Researcher: The target is a [ribosomal protein bS18]-alanine N-acetyltransferase from an unclassified member of candidate division Zixibacteria: MPDLVEKLTIKNMQPEDVDEVVAIEKQSFSDPWSKENFLAELDLPFSWVWVAKIKNQLTGYCCCWEIEGELQIANLAVHPKFRNQELGRKILQEILNRACQRKVKKVTLEVRESNQFGLKLYYAFGFTEIGRRKRYYQKPVEDGLILAKILE

The starting design is a 91-residue minibinder: DEEEEAVLAAARLVIKTLRALAIFLQSPDKRGFTPDFMKRVGRRLKKGVRKYGSRVLTDELLDAMDRFEEVLDPAQRAAFEELFDYVRANA

Backbone model:
């Protein structure tokens, strides 16, 4: 039987995708990015702004920033209905594949300390904790962990 | 001429980037920004301004710089200090 992850297509986010992205964002984070934030991402020249779709259904997205050999994963989310299907792993793998192709030396991100699913995913890909920002997140207030992966 | 169009395109790119960042940094969720990364962004923007010298320092770019600076906290301000210092020295 075909694996849904095998049919995943990752494409550049278009303005038309943003309302659906915001809907997923609100379901995924207690302090979601706004529509204005996502639209601003499309205007950043150093930004990778992707959507992940199975057929015509938006299932996930990411926003990454690439500057001077460093990549920062600013946002990575999967639609709640698809989380048990390895889509987060596939999106992260694609991020890292492109980072390698572009000769990125270091990938970093910040994540809520309570985000156990995200932490398990990132640790499985060889990210390690390099710092902590006290009371960094809002709604609710929570520490952020800084994770990094060094690429060869 | 071709050189003047390149100067204007560079100015517009810096302005567009500053405006997008200002909107993002005013977000209550600042996911994805570390101090070191912010310094790299600032250096990238400074390189863009330096490439064309004072010719890229249009009134619109300077206004965008002022509005960008207004939304920064002290740590973010420090991360962009090289950009601000360069613009002030050359405006």
């Amino acid at each position: 039987m075909p694996d849904l992850v095998e049919k995943l297509t990752i494409k550049n986010m278009q303005p038309e995708d943003v309302d659906e992205v915001v809907a997923i964002e609100k379901q995924s984070f207690s302090d979601p990015w706004s529509k204005e934030n996502f639209l601003a991402e499309l205007d950043l020249p150093f930004s990778w702004v992707w959507v992940a779709k199975i057929k015509n259904q938006l299932t996930g997205y990411c926003c990454c920033w690439e500057i001077e050999g460093e990549l920062q994963i600013a946002n990575l989310a999967v639609h709640p209905k698809f989380r048990n299907q390895e889509l987060g792993r596939k999106i992260l793998q694609e991020i890292l594949n492109r980072a390698c192709q572009r000769k990125v030396k270091k990938v970093t991100l910040e994540v809520r300390e309570s985000n156990q699913f995200g932490l398990k995913l990132y640790y499985a890909f060889g990210f390690t904790e390099i710092g902590r920002r006290k009371r960094y997140y809002q709604k609710p207030v929570e520490d952020g962990l800084i994770l990094a992966k060094i690429l060869e | 001429d071709e050189e003047e169009e390149a100067v204007l395109a560079a100015a517009r790119l810096v302005i567009k980037t500053l405006r997008a960042l200002a909107i993002f940094l005013q977000s209550p969720d600042k996911r994805g920004f570390t101090p070191d990364f912010m310094k790299r962004v600032g250096r990238r923007l400074k390189k863009g301004v330096r490439k064309y010298g004072s010719r890229v320092l249009t009134d619109e770019l300077l206004d965008a710089m002022d509005r960008f600076e207004e939304v920064l906290d002290p740590a973010q301000r420090a991360a962009f200090e090289e950009l601000f210092d360069y613009v002030r020295a050359n405006a």

What does the site look like?

Modeller: The target offers a hydrophobic patch of Leu44, Pro45, Phe46, Trp65 and Ile67, bordered by acidic residues such as Asp43, Glu68 and Glu70. The binder lays helix 1 along the target's Glu36 to Phe46 and helix 2 over the strand carrying Trp65 and Ile67. The loop between them reaches the target's Asp31, Trp33, Tyr136 and Tyr137. All structures here, and all verdicts on whether binding rises, falls or holds, are computed rather than measured.

Researcher: What does I23S do in the binder's helix 1?

Modeller: It is predicted to be tolerated. Ile23 rests against the target's Glu36, whereas serine only grazes Glu36, Asn37 and Ala40. That hydrophobic bulk seems to contribute little at this polar edge, and the starting design stays.

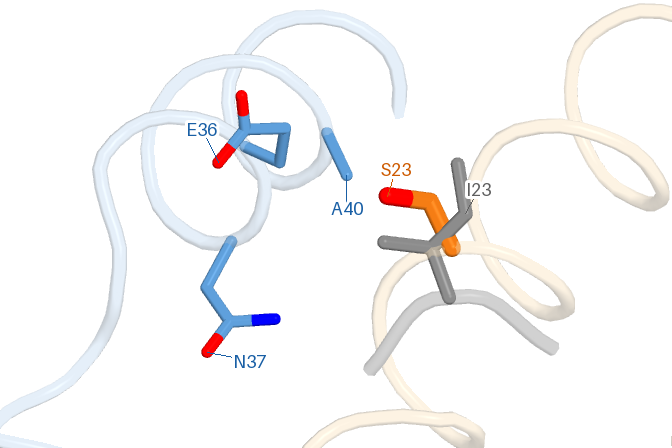
I23S beside the target's Glu36, Asn37 and Ala40, with the old side chain gray, the new one orange and target residues blue. Dashes in these pictures mark polar contacts in a single prediction; the text follows the consensus of the predictions, so the two can differ.

Researcher: And S27T, in the binder's loop?

Modeller: The candidate ranks about the same and is set aside. Ser27 hydrogen-bonds to the target's Asn37, which threonine hardly reaches despite also having a hydroxyl. The bond appears dispensable.

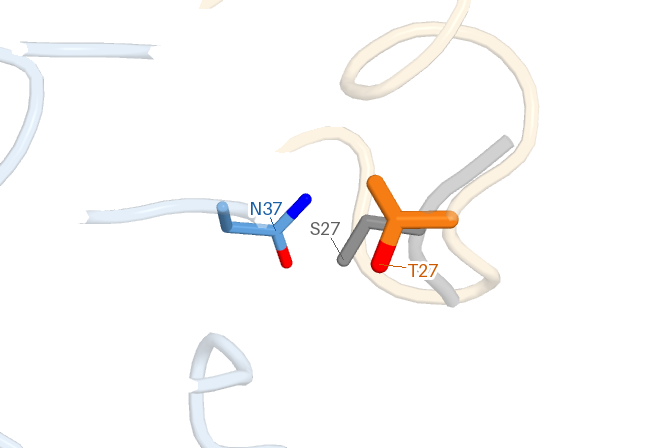
S27T next to the target's Asn37.

Researcher: What about R40F, in helix 2?

Modeller: It is predicted to impair binding and is dropped. The binder's Arg40 lies against the target's Ile67, forms salt bridges with Glu68 and Glu70, and hydrogen-bonds to the Glu68 backbone. The variant has no reliable pose, but phenylalanine can supply neither the charge nor the hydrogen bond, which probably explains the loss.

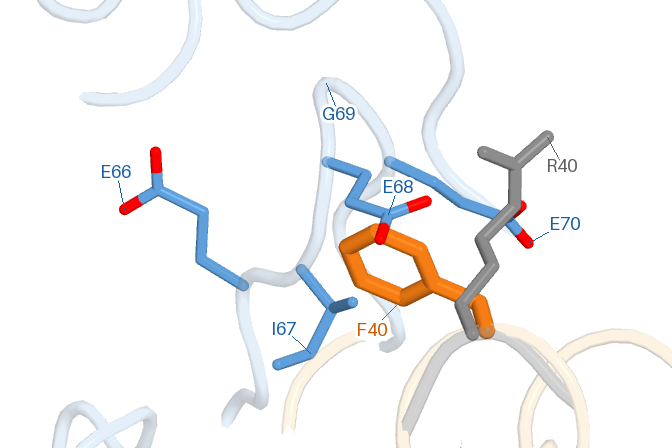
R40F laid onto the earlier design's pose, near the target's Ile67, Glu68 and Glu70.

Researcher: How does F37Y fare, on the same helix?

Modeller: It ranks worse, so Phe37 stays. That binder ring nestles against the target's Trp65, Ile67 and Gln72. Tyrosine's added hydroxyl may be hard to accommodate there, though the placement of this candidate is too uncertain to show it.

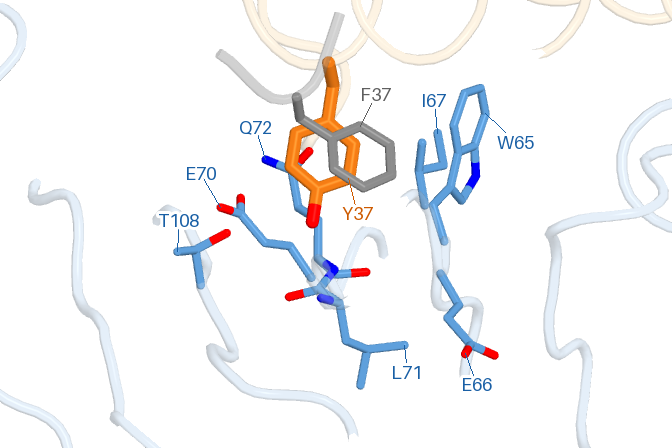
F37Y among the target's Trp65, Ile67, Glu70 and Gln72.

Researcher: Suppose T17I, in helix 1, accompanies F37Y.

Modeller: Predicted binding is weaker than for the starting design, and neither mutation is kept. The binder's Thr17 touches the target's Pro45 and Phe46, while Phe37 sits by Trp65 and Ile67. No trustworthy pose emerges for the pair. Since F37Y ranks worse alone, this says little about isoleucine.

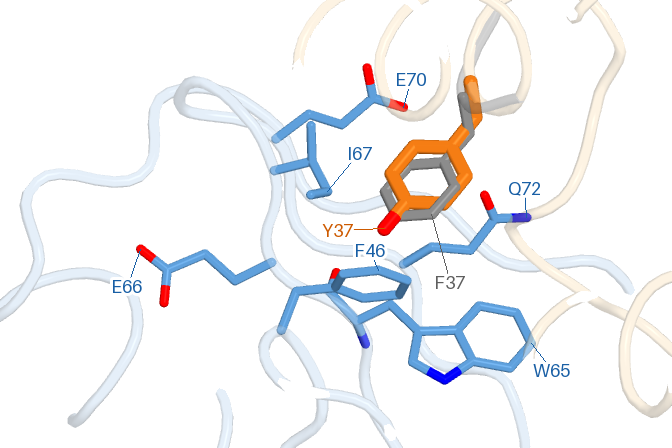
F37Y from the double mutant, laid onto the earlier design's pose near the target's Phe46, Trp65 and Ile67.

Researcher: What happens with R40Y?

Modeller: This mutation is predicted to be damaging and is discarded. Again the binder cannot be placed with confidence. Tyrosine can donate a hydrogen bond but cannot replace arginine's salt bridges to the target's Glu68 and Glu70. Both aromatic substitutions therefore suggest a need for a flexible, positive side chain.

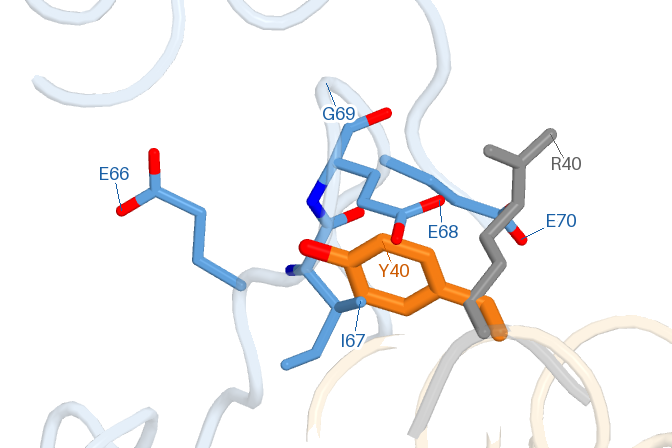
R40Y laid onto the earlier design's pose, beside the target's Ile67, Glu68 and Glu70.

Researcher: And P35V, early in helix 2?

Modeller: Predicted affinity is essentially unchanged, so proline stays. Either residue merely brushes the target's Arg133, which suggests that this binder position is peripheral.

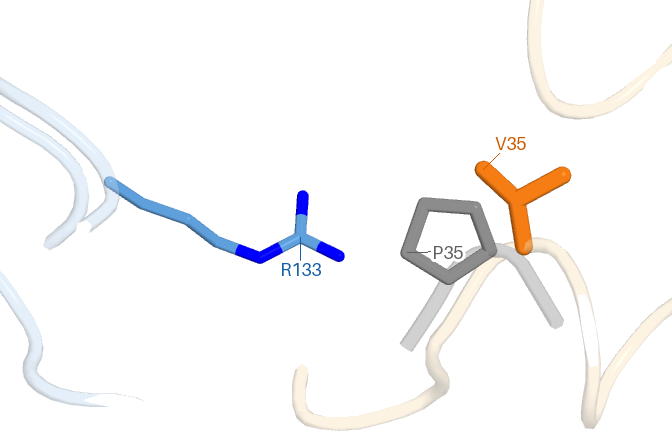
P35V near the target's Arg133.

Researcher: What does F37N give?

Modeller: It is predicted to be tolerated, though it is not adopted. The binder gives up the ring's packing against the target's Trp65, Ile67 and Gln72, and asparagine hydrogen-bonds to Gln72 instead. The new bond may compensate. Polarity alone is thus unlikely to be tyrosine's problem, and its length is a more plausible cause.

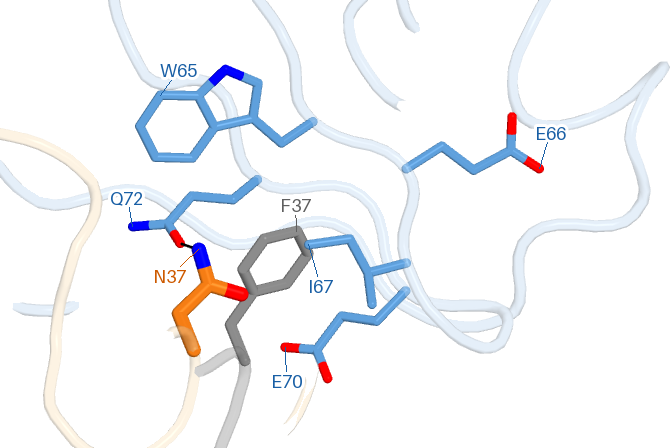
F37N with the target's Trp65, Ile67 and Gln72.

Researcher: Take D29S and R31K together, both in the loop.

Modeller: Predicted affinity increases, making this the best design so far. The binder's Asp29 sits close to the target's Asp31, negative against negative, whereas Ser29 hydrogen-bonds to that residue's backbone. At binder position 31, arginine touches the target's Trp33 and forms a salt bridge with Glu25, while lysine lies against Tyr137 instead. Relief of charge repulsion is a plausible reason, but neither mutation can be credited separately.

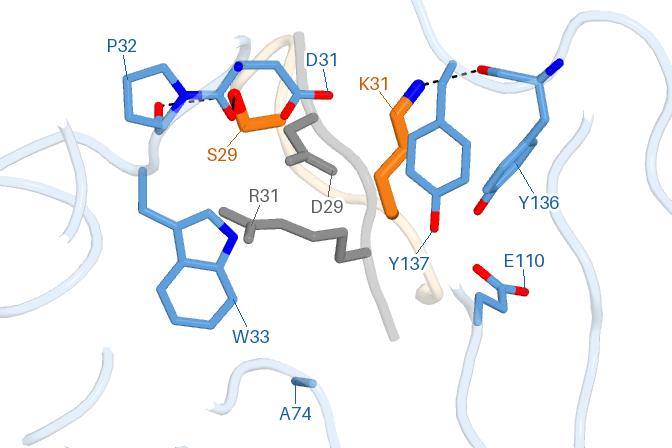
D29S and R31K near the target's Asp31, Trp33, Tyr136 and Tyr137.

Researcher: On that new background, what about F24V in helix 1?

Modeller: It ranks better and is carried forward. The binder's Phe24 contacts the target's Trp33, Asn37, Ala40, Glu41 and Leu44. Valine keeps Ala40, Glu41 and Leu44, and the binder's Ala20 gains contact with the target's Asp43, although Ser29 loses its bond to the Asp31 backbone. A smaller side chain may let the helix settle more comfortably.

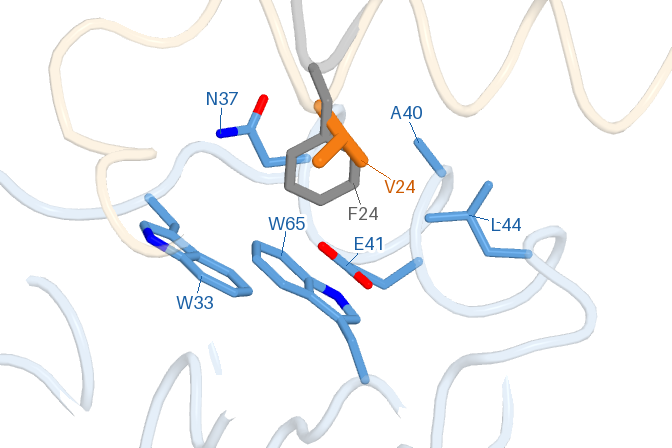
F24V among the target's Trp33, Asn37, Ala40, Glu41 and Leu44.

Researcher: How does G32V do in the loop?

Modeller: It ranks level with the best design so far, and glycine stays. The backbone of the binder's Gly32 hydrogen-bonds to the target's Gln72 and Tyr136. Valine preserves the bond to Gln72, and the binder's Arg44 trades contact with the target's Ile67 for a hydrogen bond to the Glu66 backbone. Gains and losses seem to cancel.

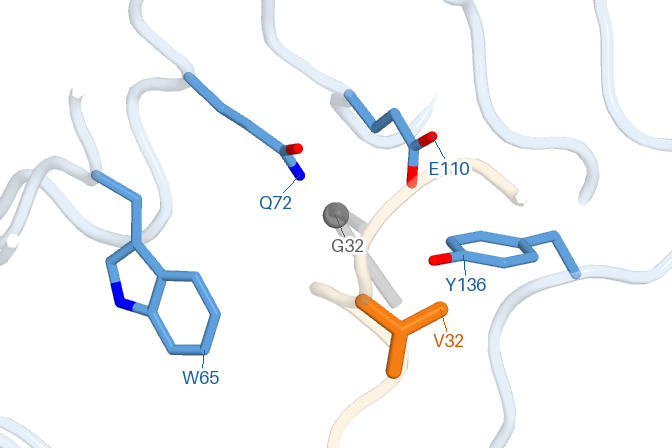
G32V near the target's Trp65, Gln72 and Tyr136.

Researcher: And I23T?

Modeller: Predicted binding is about as strong, so the mutation is not kept. Like isoleucine, threonine is branched and touches the target's Glu36 and Ala40, and its backbone adds a hydrogen bond to Asn37. As with serine, a small polar residue appears acceptable here.

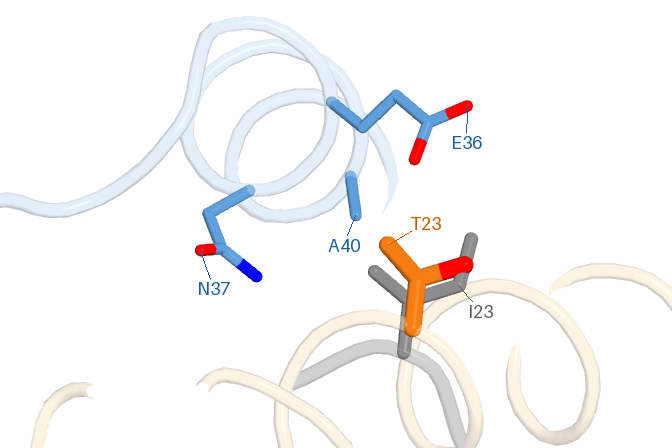
I23T beside the target's Glu36, Asn37 and Ala40.

Researcher: What does F37Y do in the current design?

Modeller: Predicted affinity decreases, and Phe37 is retained. This time there is a pose to inspect. Tyrosine still lies against the target's Trp65, Ile67 and Glu70 and hydrogen-bonds to the Trp65 backbone, but loses phenylalanine's contact with Gln72. The bond may not repay the cost of fitting in a longer side chain.

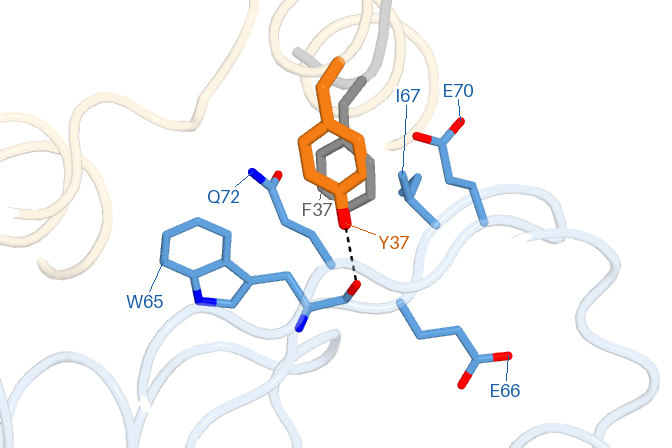
F37Y with the target's Trp65, Ile67, Glu70 and Gln72.

Researcher: What about K30A, in the loop?

Modeller: It is predicted to be advantageous and becomes the best design so far. The binder's Lys30 leans on the target's Trp33, while alanine makes no lasting contact. Its neighbour Ser29 now meets Trp33 and hydrogen-bonds to the target's Asn37, which Ser27 also presses against. Removing the long side chain may leave the loop room to fit better.

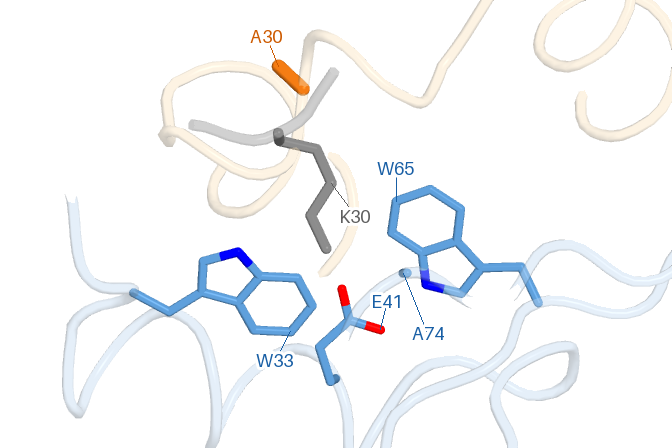
K30A near the target's Trp33, Glu41 and Trp65.

Researcher: How does I23R fare?

Modeller: Predicted binding is far weaker, and isoleucine stays. Arginine keeps contact with the target's Ala40 and gains a backbone hydrogen bond to Asn37, but loses Glu36 instead of forming a salt bridge with it. Elsewhere, the binder's Leu21 moves from the target's Leu44 to Trp65, Ser29 loses its bond to Asn37, and Phe33 leaves Phe46. Since serine and threonine are tolerated, arginine's size or charge probably upsets the wider fit.

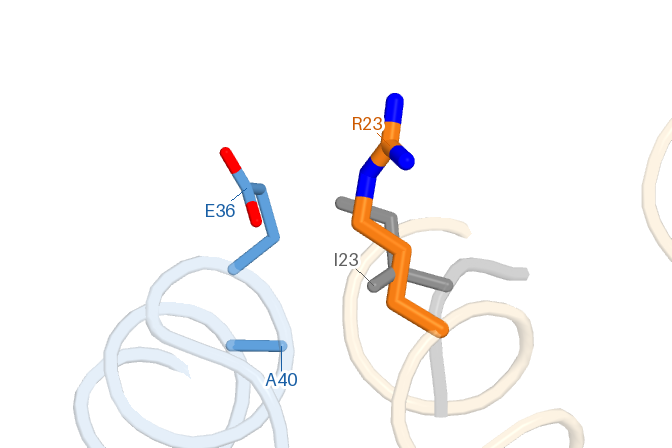
I23R beside the target's Glu36 and Ala40.

Researcher: And S27G?

Modeller: It is predicted to improve binding and is carried forward. Glycine gives up serine's hydrogen bond and packing with the target's Asn37. However, the binder's Pro28 now rests on the target's Trp33, and the Lys31 backbone hydrogen-bonds to Arg133. Threonine also loses the Asn37 bond, with no net benefit, so glycine's backbone freedom may be what helps.

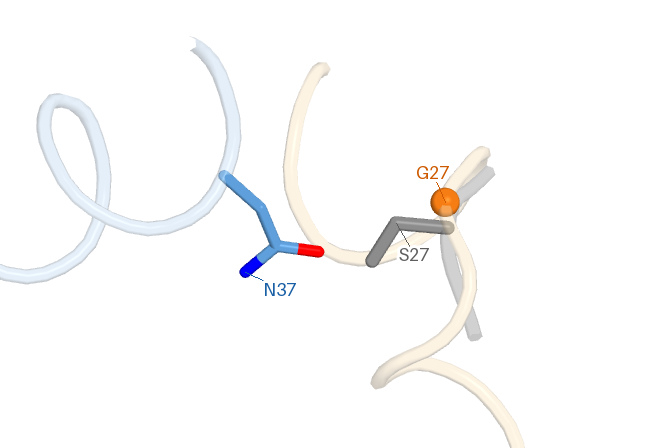
S27G next to the target's Asn37.

Researcher: What does T17M do in helix 1?

Modeller: The candidate ranks worse, so threonine remains. Both residues touch the target's Pro45, and methionine's extra length finds no new partner, while the binder's Ala20 loses contact with the target's Asp43. The helix may be nudged outward, though these small differences explain the result only partly.

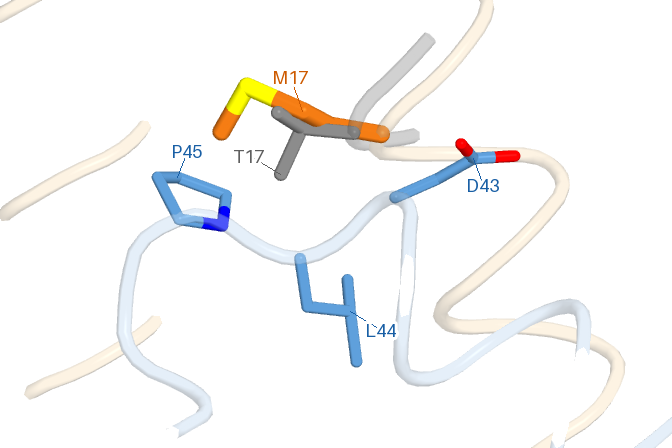
T17M near the target's Asp43, Leu44 and Pro45.

Researcher: Which design is best overall?

Modeller: The one carrying F24V, S27G, D29S, K30A and R31K. It ranks far better than the starting design, and its interface is predicted with confidence. Its sequence is: DEEEEAVLAAARLVIKTLRALAIVLQGPSAKGFTPDFMKRVGRRLKKGVRKYGSRVLTDELLDAMDRFEEVLDPAQRAAFEELFDYVRANA

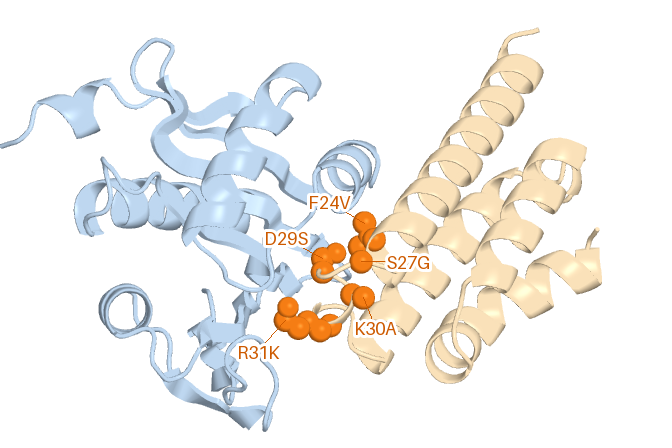
The final complex, with the target pale blue, the binder pale orange and side chains that differ from the start as orange spheres.

Researcher: So what does this target want from a binder?

Modeller: The predictions favor a hydrophobic centre with positive charges at its edges. The binder's Leu21, Phe33, Phe37 and Val41 cover the target's Leu44, Phe46, Trp65 and Ile67. On either side, the binder's Arg40 pairs with the target's Glu70, and Lys16 with Asp43. Of these binder positions, only 37 and 40 are varied: 37 accepts phenylalanine or asparagine, and 40 prefers arginine to either aromatic residue.

Along helix 1, the predictions favor modest side chains: threonine at 17, isoleucine or a small polar residue at 23, and valine at 24. In the loop they favor Gly27 and Ala30, plus Ser29 and Lys31 as a pair. In the final model, Pro28 and Ser29 meet the target's Trp33, while Lys31 forms a salt bridge with the target's Asp31 and lies against Tyr136 and Tyr137.

The predictions argue against methionine at binder position 17, tyrosine at 37, phenylalanine or tyrosine at 40 and especially arginine at 23. An acidic residue facing the target's Asp31 is probably also best avoided.